# A minibinder against a hemerythrin domain-containing protein

Our target was a hemerythrin domain-containing protein from Actinomycetes, or possibly one domain of it: MVENNEDVIELLQRQHREIRELFTQLQTAEDGQRRKVFRRLVRLLAAHETAEEEVVHPEIRDLEPAAESVVEARLGEEHRAKELLTTLEKMGPDADGFDTLLVQLRDDVLAHAEHEEREEFPMLRAHRPPERLRAMAATVRLAEAVAPTRPHPGTESAKANLLLGPPAAIIDRARDAIRAALRK

The starting minibinder had this sequence: SEELRRLRRLFERTKRGMDDYLENFKEALEELEKVDGRLYKAARKAYLEAVRGFDAVIKAVEKWFANQ

The two are predicted to dock like this:
Amino acid sequence: MVENNEDVIELLQRQHREIRELFTQLQTAEDGQRRKVFRRLVRLLAAHETAEEEVVHPEIRDLEPAAESVVEARLGEEHRAKELLTTLEKMGPDADGFDTLLVQLRDDVLAHAEHEEREEFPMLRAHRPPERLRAMAATVRLAEAVAPTRPHPGTESAKANLLLGPPAAIIDRARDAIRAALRK
Amino acid sequence: SEELRRLRRLFERTKRGMDDYLENFKEALEELEKVDGRLYKAARKAYLEAVRGFDAVIKAVEKWFANQ
Repeated sequence: MVENNEDVIELLQRQHREIRELFTQLQTAEDGQRRKVFRRLVRLLAAHETAEEEVVHPEIRDLEPAAESVVEARLGEEHRAKELLTTLEKMGPDADGFDTLLVQLRDDVLAHAEHEEREEFPMLRAHRPPERLRAMAATVRLAEAVAPTRPHPGTESAKANLLLGPPAAIIDRARDAIRAALRK
Repeated sequence: SEELRRLRRLFERTKRGMDDYLENFKEALEELEKVDGRLYKAARKAYLEAVRGFDAVIKAVEKWFANQ
């Protein structure tokens, strides 16, 4: 049983391992499983990076004189990864060229995770006591919990969109309220 | 009709998704209460608004199904 004693560094490292495993599963998945595994990867990666942008990077930005440039480099990596992910989503996992771009995304995301583990996490550990790191984990879990969930249905007919739109808007409003609160 | 039954199944899955979302939100919110009272108050307000919003959506869709 996993307890809520995880600090933010342990939480993020575990999520990096989960993301790595999903990339492996996607690259070895049989045709019937590829779309399902890709949807899981997209969801986890989007929530993970959103929480980093909203909670983790702001906490790090002012810890040391060099921290701002370290954070900006991570944000740049996240931006480029989002562009690749968007391209992959538009292509779909059965399109020619998907596997080549997936390898690029994997390499970029794993390098990004390594940069965080080498350059950001030691700053957090050096400047924040264990209780603060546990509080940050709770805040990261909140940010991830309120992140938008992708619609599950494979079709987006007009009637299906009427069912999915209002709940999505409510989720977006909750996320925006949390984002506003985090800035204070 | 067949389409109406398909839409009903989609709605039931969407309701389960809403329940799951609120459950995860509530769990994170309760943990946050222990460590950040200011963020907790803002998050609790957002949570309660989401609960009310989802309830309103469910009521509207159920009313629509009842009129079919």

Nothing here was measured; both the structures and the outcomes were computed predictions.

1. Y21I, L39M and F54I, when placed together in the starting binder, shifted predicted binding very unfavorably. Y21 had rested against target V146 and I171, L39 against target T139, L142, A181 and L182, and F54 against target P167, I170 and I171. The candidate could not be placed reliably. Losing two aromatic rings may have uncovered too much nonpolar surface, though no swap was isolated.

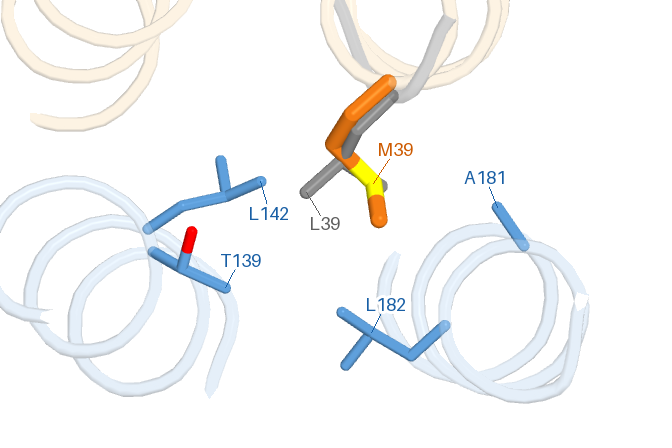
Binder swap L39M, with the old side chain gray, the new one orange, and target T139, L142, A181 and L182 blue. Here and below, any dashes link polar atoms that lie close in one sampled model; the text counts only contacts that most of the models share.

2. The predicted verdict on T14K with A28R in the binder: much worsened. Both sat on the first helix, where T14 had grazed target L163, L164 and P167, and A28 had met target L142. No dependable binding mode emerged, perhaps because long, charged side chains suited those nonpolar neighbors poorly.

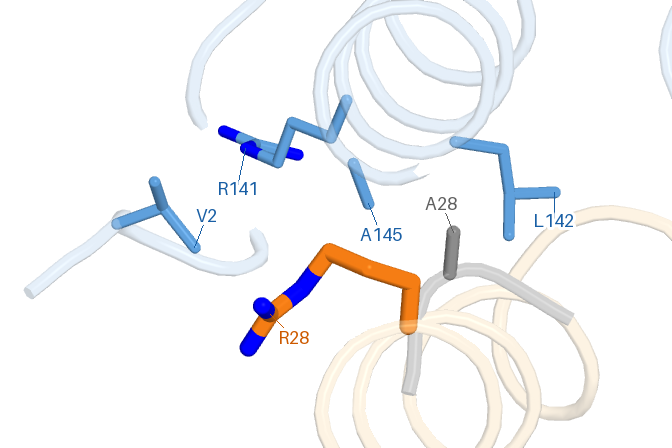
Binder swap A28R beside target R141, L142 and A145.

3. The A50W substitution greatly reduced predicted affinity for the target. On the binder's second helix, alanine had only brushed target I170, and with tryptophan the complex became uncertain. There was probably too little room for so large a ring.

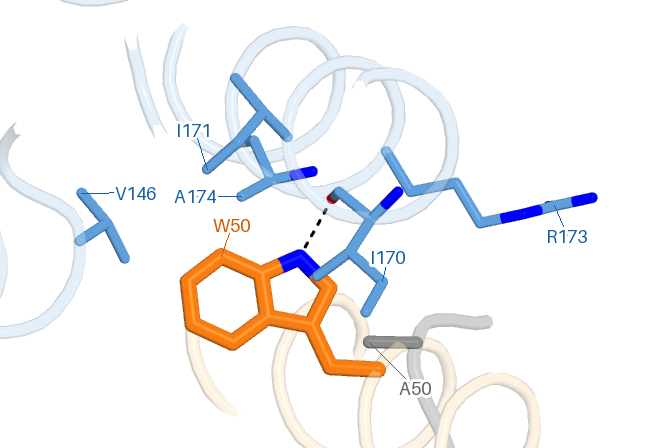
Binder swap A50W with target V146, I170, I171 and A174.

4. The effect of L32I with A50T on computed binding was favorable, and this candidate became the running best. Binder L32 had leaned on target A138, whereas isoleucine reached target T139 and L142 too. Threonine turned a glancing contact with target I170 into real packing. Elsewhere, binder Y21 gained a hydrogen bond to the backbone of target V146, and binder L7 took over from F11 against target L163. Compact, branched side chains may have filled small gaps, but neither swap could be credited alone.

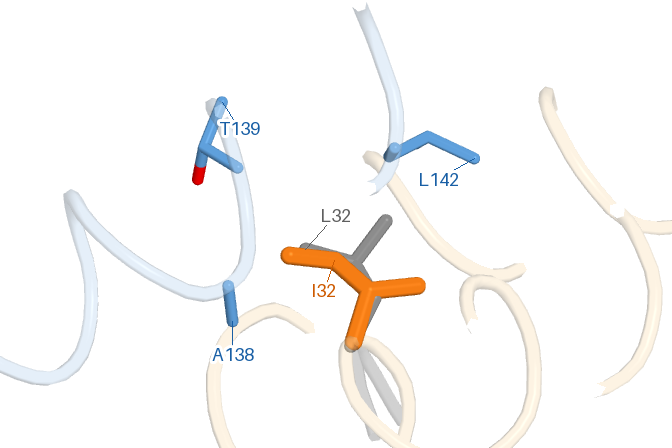
Binder swap L32I with target A138, T139 and L142.

5. Taken alone, the V35Y candidate was expected to bind more tightly than the running best, and the swap was carried forward. Near the end of the binder's first helix, valine had contacted only target A135. Tyrosine spanned target R134, A135 and A138, so its broad ring plausibly helped by covering more of that helix.

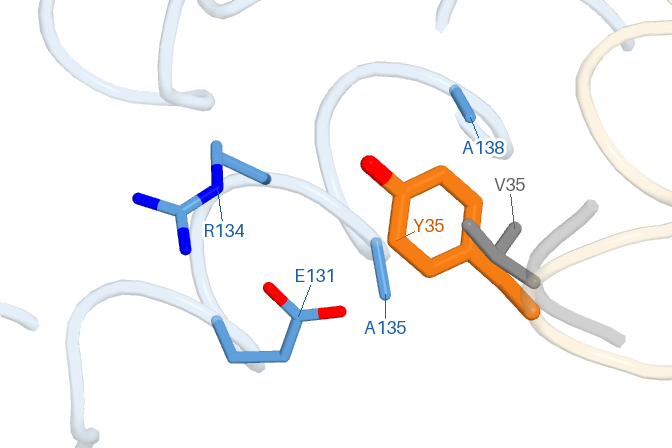
Binder swap V35Y near target E131, R134, A135 and A138.

6. E3S and E31D, when placed in the running best, shifted modelled binding sharply for the worse. Binder E3 had formed a salt bridge with target K159, while binder E31 had formed one with target R141 and also touched target A138. The candidate had no trustworthy placement. Serine removed one charge and aspartate shortened the other's reach, which may have compromised both bridges.

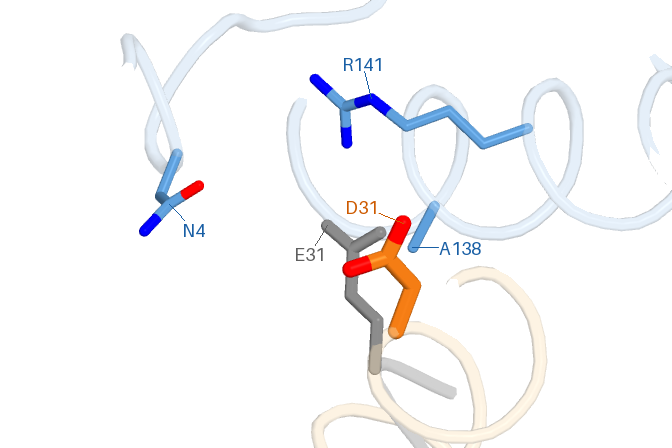
Binder swap E31D with target N4, A138 and R141.

7. The computed verdict on Y21L with I32F: much worsened. Binder Y21 had supplied its hydrogen bond and lain against target V146 and I171, while binder I32 had fitted against target A138, T139 and L142. The new contacts were too uncertain to read. Leucine lacked the hydroxyl and phenylalanine added bulk, and either could have been responsible.

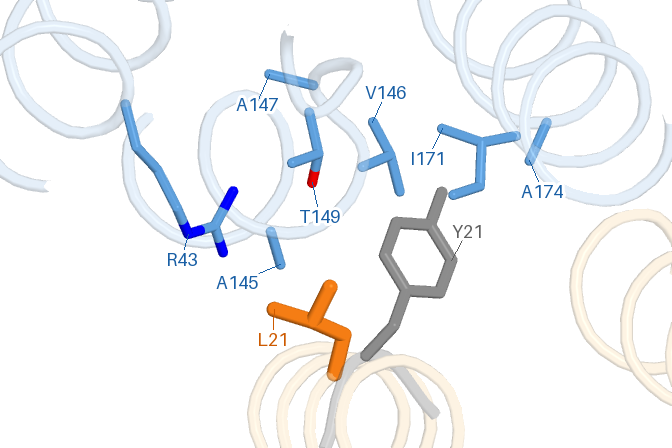
Binder swap Y21L among target A145, V146, A147 and I171.

8. The A66D substitution was about neutral with respect to predicted affinity, and it was not kept. Near the end of the binder's second helix, neither alanine nor aspartate made lasting contact with the target, which probably explained why the added charge mattered little.

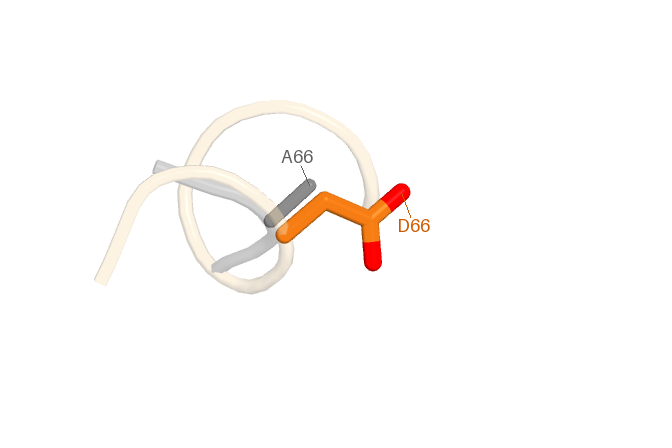
Binder swap A66D, with no target residue close enough to draw.

9. The effect of F25M on modelled binding was strongly detrimental. On the binder's first helix, phenylalanine had bridged target L142 and V146, but methionine retained only V146, and binder Y21 lost its hydrogen bond. New contacts from binder A43 to target I178, and from binder A46 to target A174 and I178, did not compensate. The rigid ring seemed to matter both for covering target L142 and for holding the neighboring contacts in position.

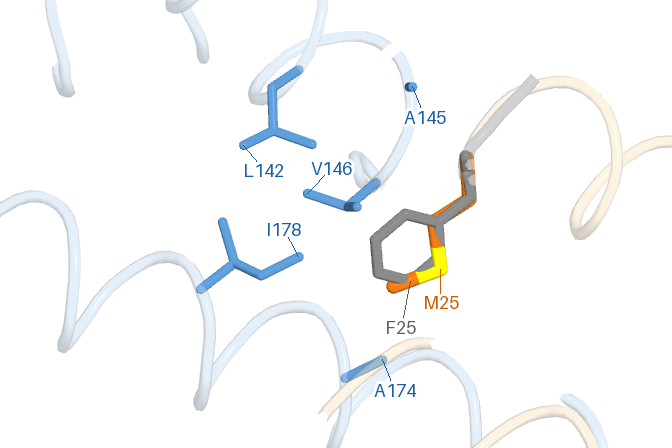
Binder swap F25M with target L142, V146, A174 and I178.

10. The candidate carrying L39I and A43I was expected to bind far less tightly than the running best. Both positions on the binder's second helix had touched target L142, with L39 also reaching target L182. No credible complex formed in the prediction. Two side chains branching near the backbone may have crowded this shared spot.

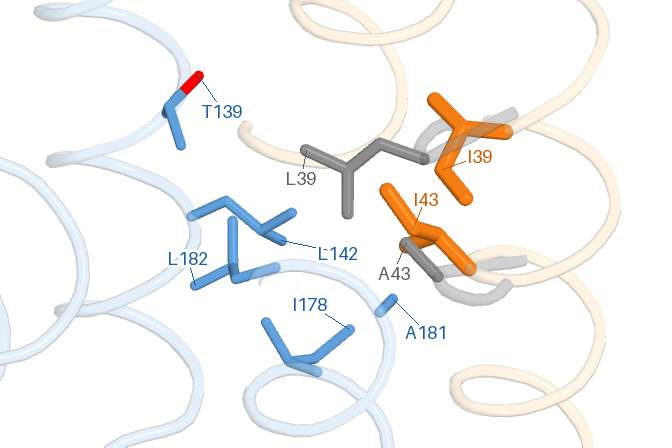
Binder swaps L39I and A43I near target L142, I178 and L182.

11. A43L, when placed alone in the running best, shifted predicted binding very unfavorably. Alanine's methyl group had nestled against target L142, whereas leucine left the binder's position unresolved. The swap preserved nonpolar character, so size was the likely problem.

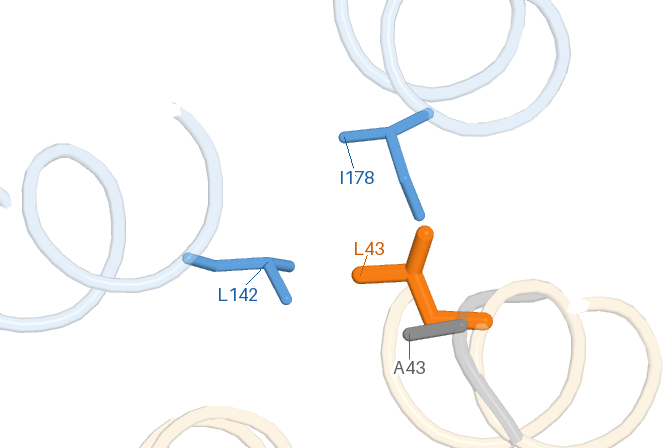
Binder swap A43L beside target L142 and I178.

12. The modelled verdict on A43Y in the binder: much worsened. Again, alanine's contact with target L142 gave way to an uncertain complex. Isoleucine, leucine and tyrosine had now all fared badly here, the last two as single swaps, suggesting a space suited to a small side chain.

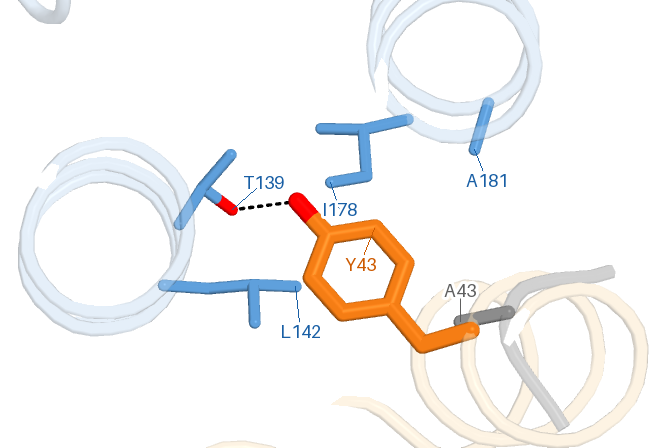
Binder swap A43Y with target T139, L142, I178 and A181.

13. The D19Y, K34R and R38K substitutions were together roughly neutral for computed affinity, so the running best stood. Binder positions 19 and 34 had no persistent target contact before or after, and position 38 lost only a faint touch on target K184. These sites appeared to contribute little.

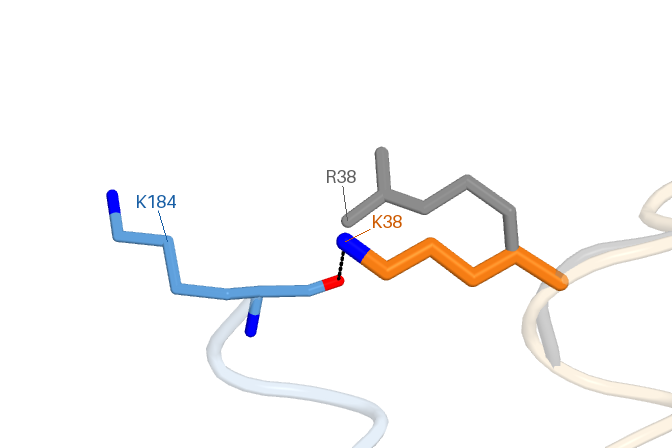
Binder swap R38K near target K184.

14. The effect of E23D, K34R and V61T on predicted binding was favorable, and all three entered the running best. Binder position 23 stayed out of steady contact, the new R34 just grazed target N4, and position 61 went from packing against target L163 to merely brushing it. These contacts did not explain the gain.

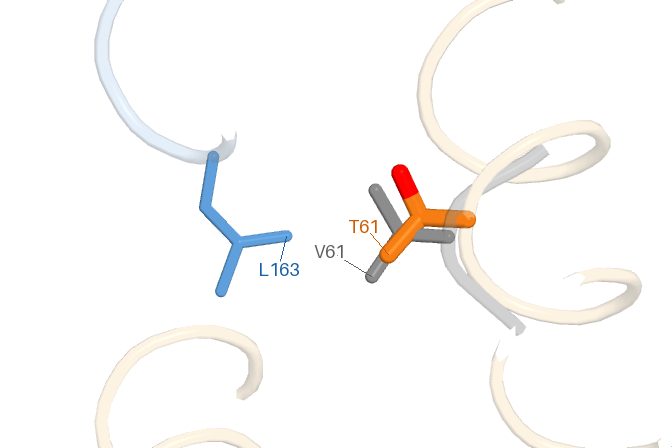
Binder swap V61T beside target L163.

15. Taken alone, the L10I candidate was expected to bind about as tightly as the running best, and it was not adopted. On the binder's first helix, leucine had sat against target A160, L163 and L164. Isoleucine only skimmed those residues and target E156, so this site apparently tolerated looser packing.

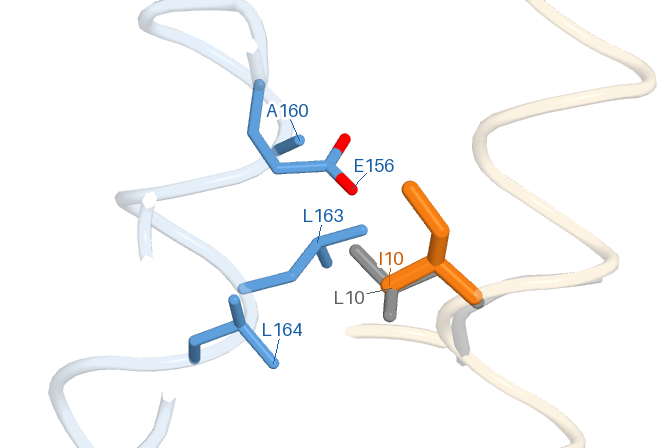
Binder swap L10I with target E156, A160, L163 and L164.

16. Y21A, A28L and F54Y, when placed in the running best, shifted computed binding very unfavorably. Binder Y21 had engaged target V146 and I171, A28 had met target L142, and F54 had covered target P167, I170 and I171. No reliable arrangement remained. Possible causes were the lost ring and hydrogen bond at 21, crowding at 28, and a hydroxyl facing nonpolar surface at 54.

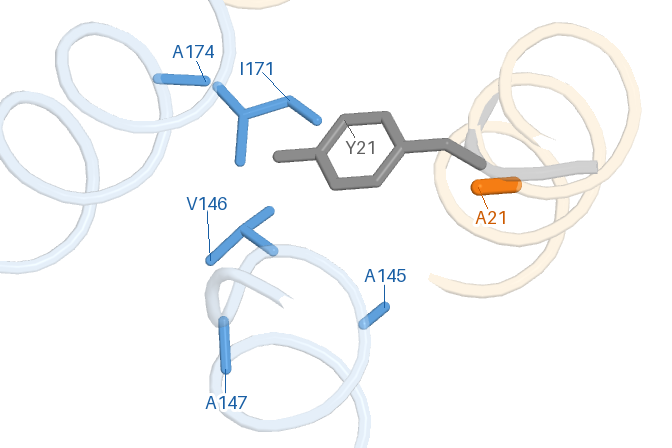
Binder swap Y21A among target A145, V146, I171 and A174.

17. The predicted verdict on E31Q with V57L: worsened. Binder E31 had touched target A138 and paired with target R141, whereas glutamine hydrogen-bonded to target N4 instead. Binder position 57 kept its contacts with target P166 and P167. The lost salt bridge was the likelier cause, consistent with the candidate containing E31D, although neither swap at 31 was tried alone.

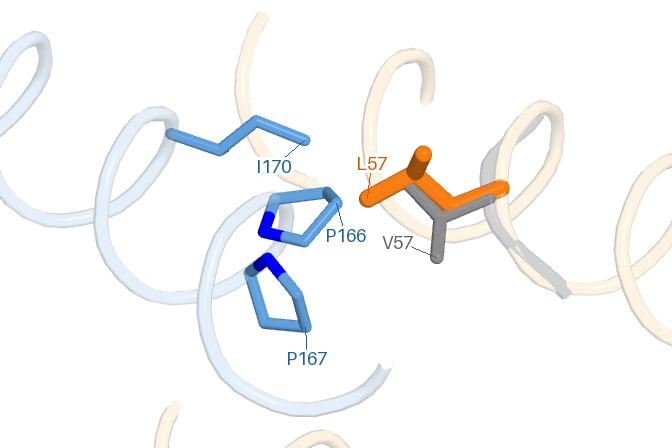
Binder swap V57L with target P166, P167 and I170.

18. The I32L, Y35V and T50A substitutions reduced predicted affinity and were not kept. All three restored the binder's starting residues. Position 32 lost target T139, position 35 lost target R134 and A138, and position 50 loosened against target I170. Binder T14 gained contact with target P167, but binder Y21 lost its hydrogen bond. The reversal supported the idea that fuller packing lay behind the gains in candidates 4 and 5.

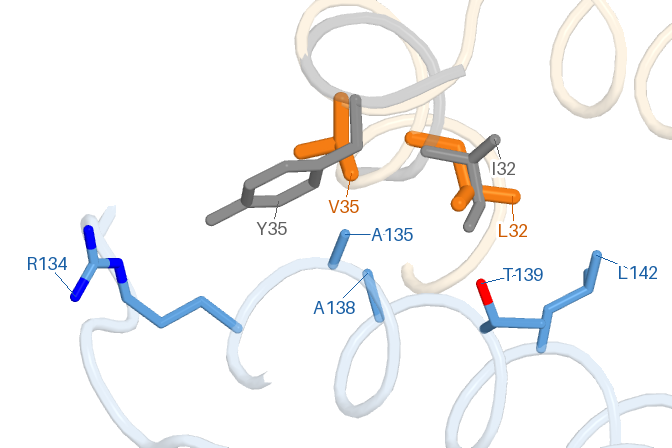
Binder swaps I32L and Y35V with target R134, A135, A138, T139 and L142.

The overall best was candidate 14, which carried E23D, L32I, K34R, V35Y, A50T and V61T. It had a confidently modelled interface and was predicted to bind far better than the start.

Its sequence was: SEELRRLRRLFERTKRGMDDYLDNFKEALEEIERYDGRLYKAARKAYLETVRGFDAVIKATEKWFANQ

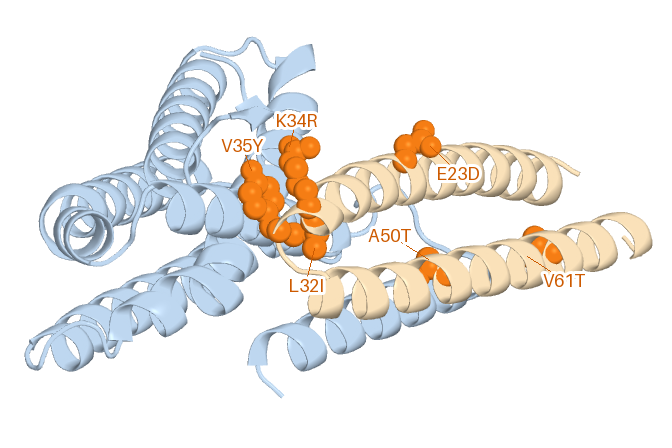
The whole final complex, with the target pale blue, the binder pale orange, and side chains that differ from the start as orange spheres.

So what did this target want? The predictions favored a largely nonpolar face spread over two binder helices. Aromatic rings lay at its center: binder F25 over target L142 and V146, binder Y21 hydrogen-bonded to the backbone of target V146, and binder F54 over target P167, I170 and I171. Of these, only F25 was tested alone.

Around that center, they favored a branched I32 and a broad Y35 on the binder, along the target helix from R134 to L142, and a modest T50 against target I170. Binder L39 supplied aliphatic packing against target L142 and L182, and binder E31 offered a negative charge within reach of target R141. Binder L7, L10, M18 and V57 extended the nonpolar face along the target stretch from K159 to P167.

Finally, the predictions favored keeping alanine at binder position 43, and more tentatively at 28. They disfavored a bulky ring at 50 and the loss of the central aromatics. On evidence from combined swaps only, they also argued against shortening or neutralizing binder E31 and against putting long, charged side chains on the target's nonpolar patches.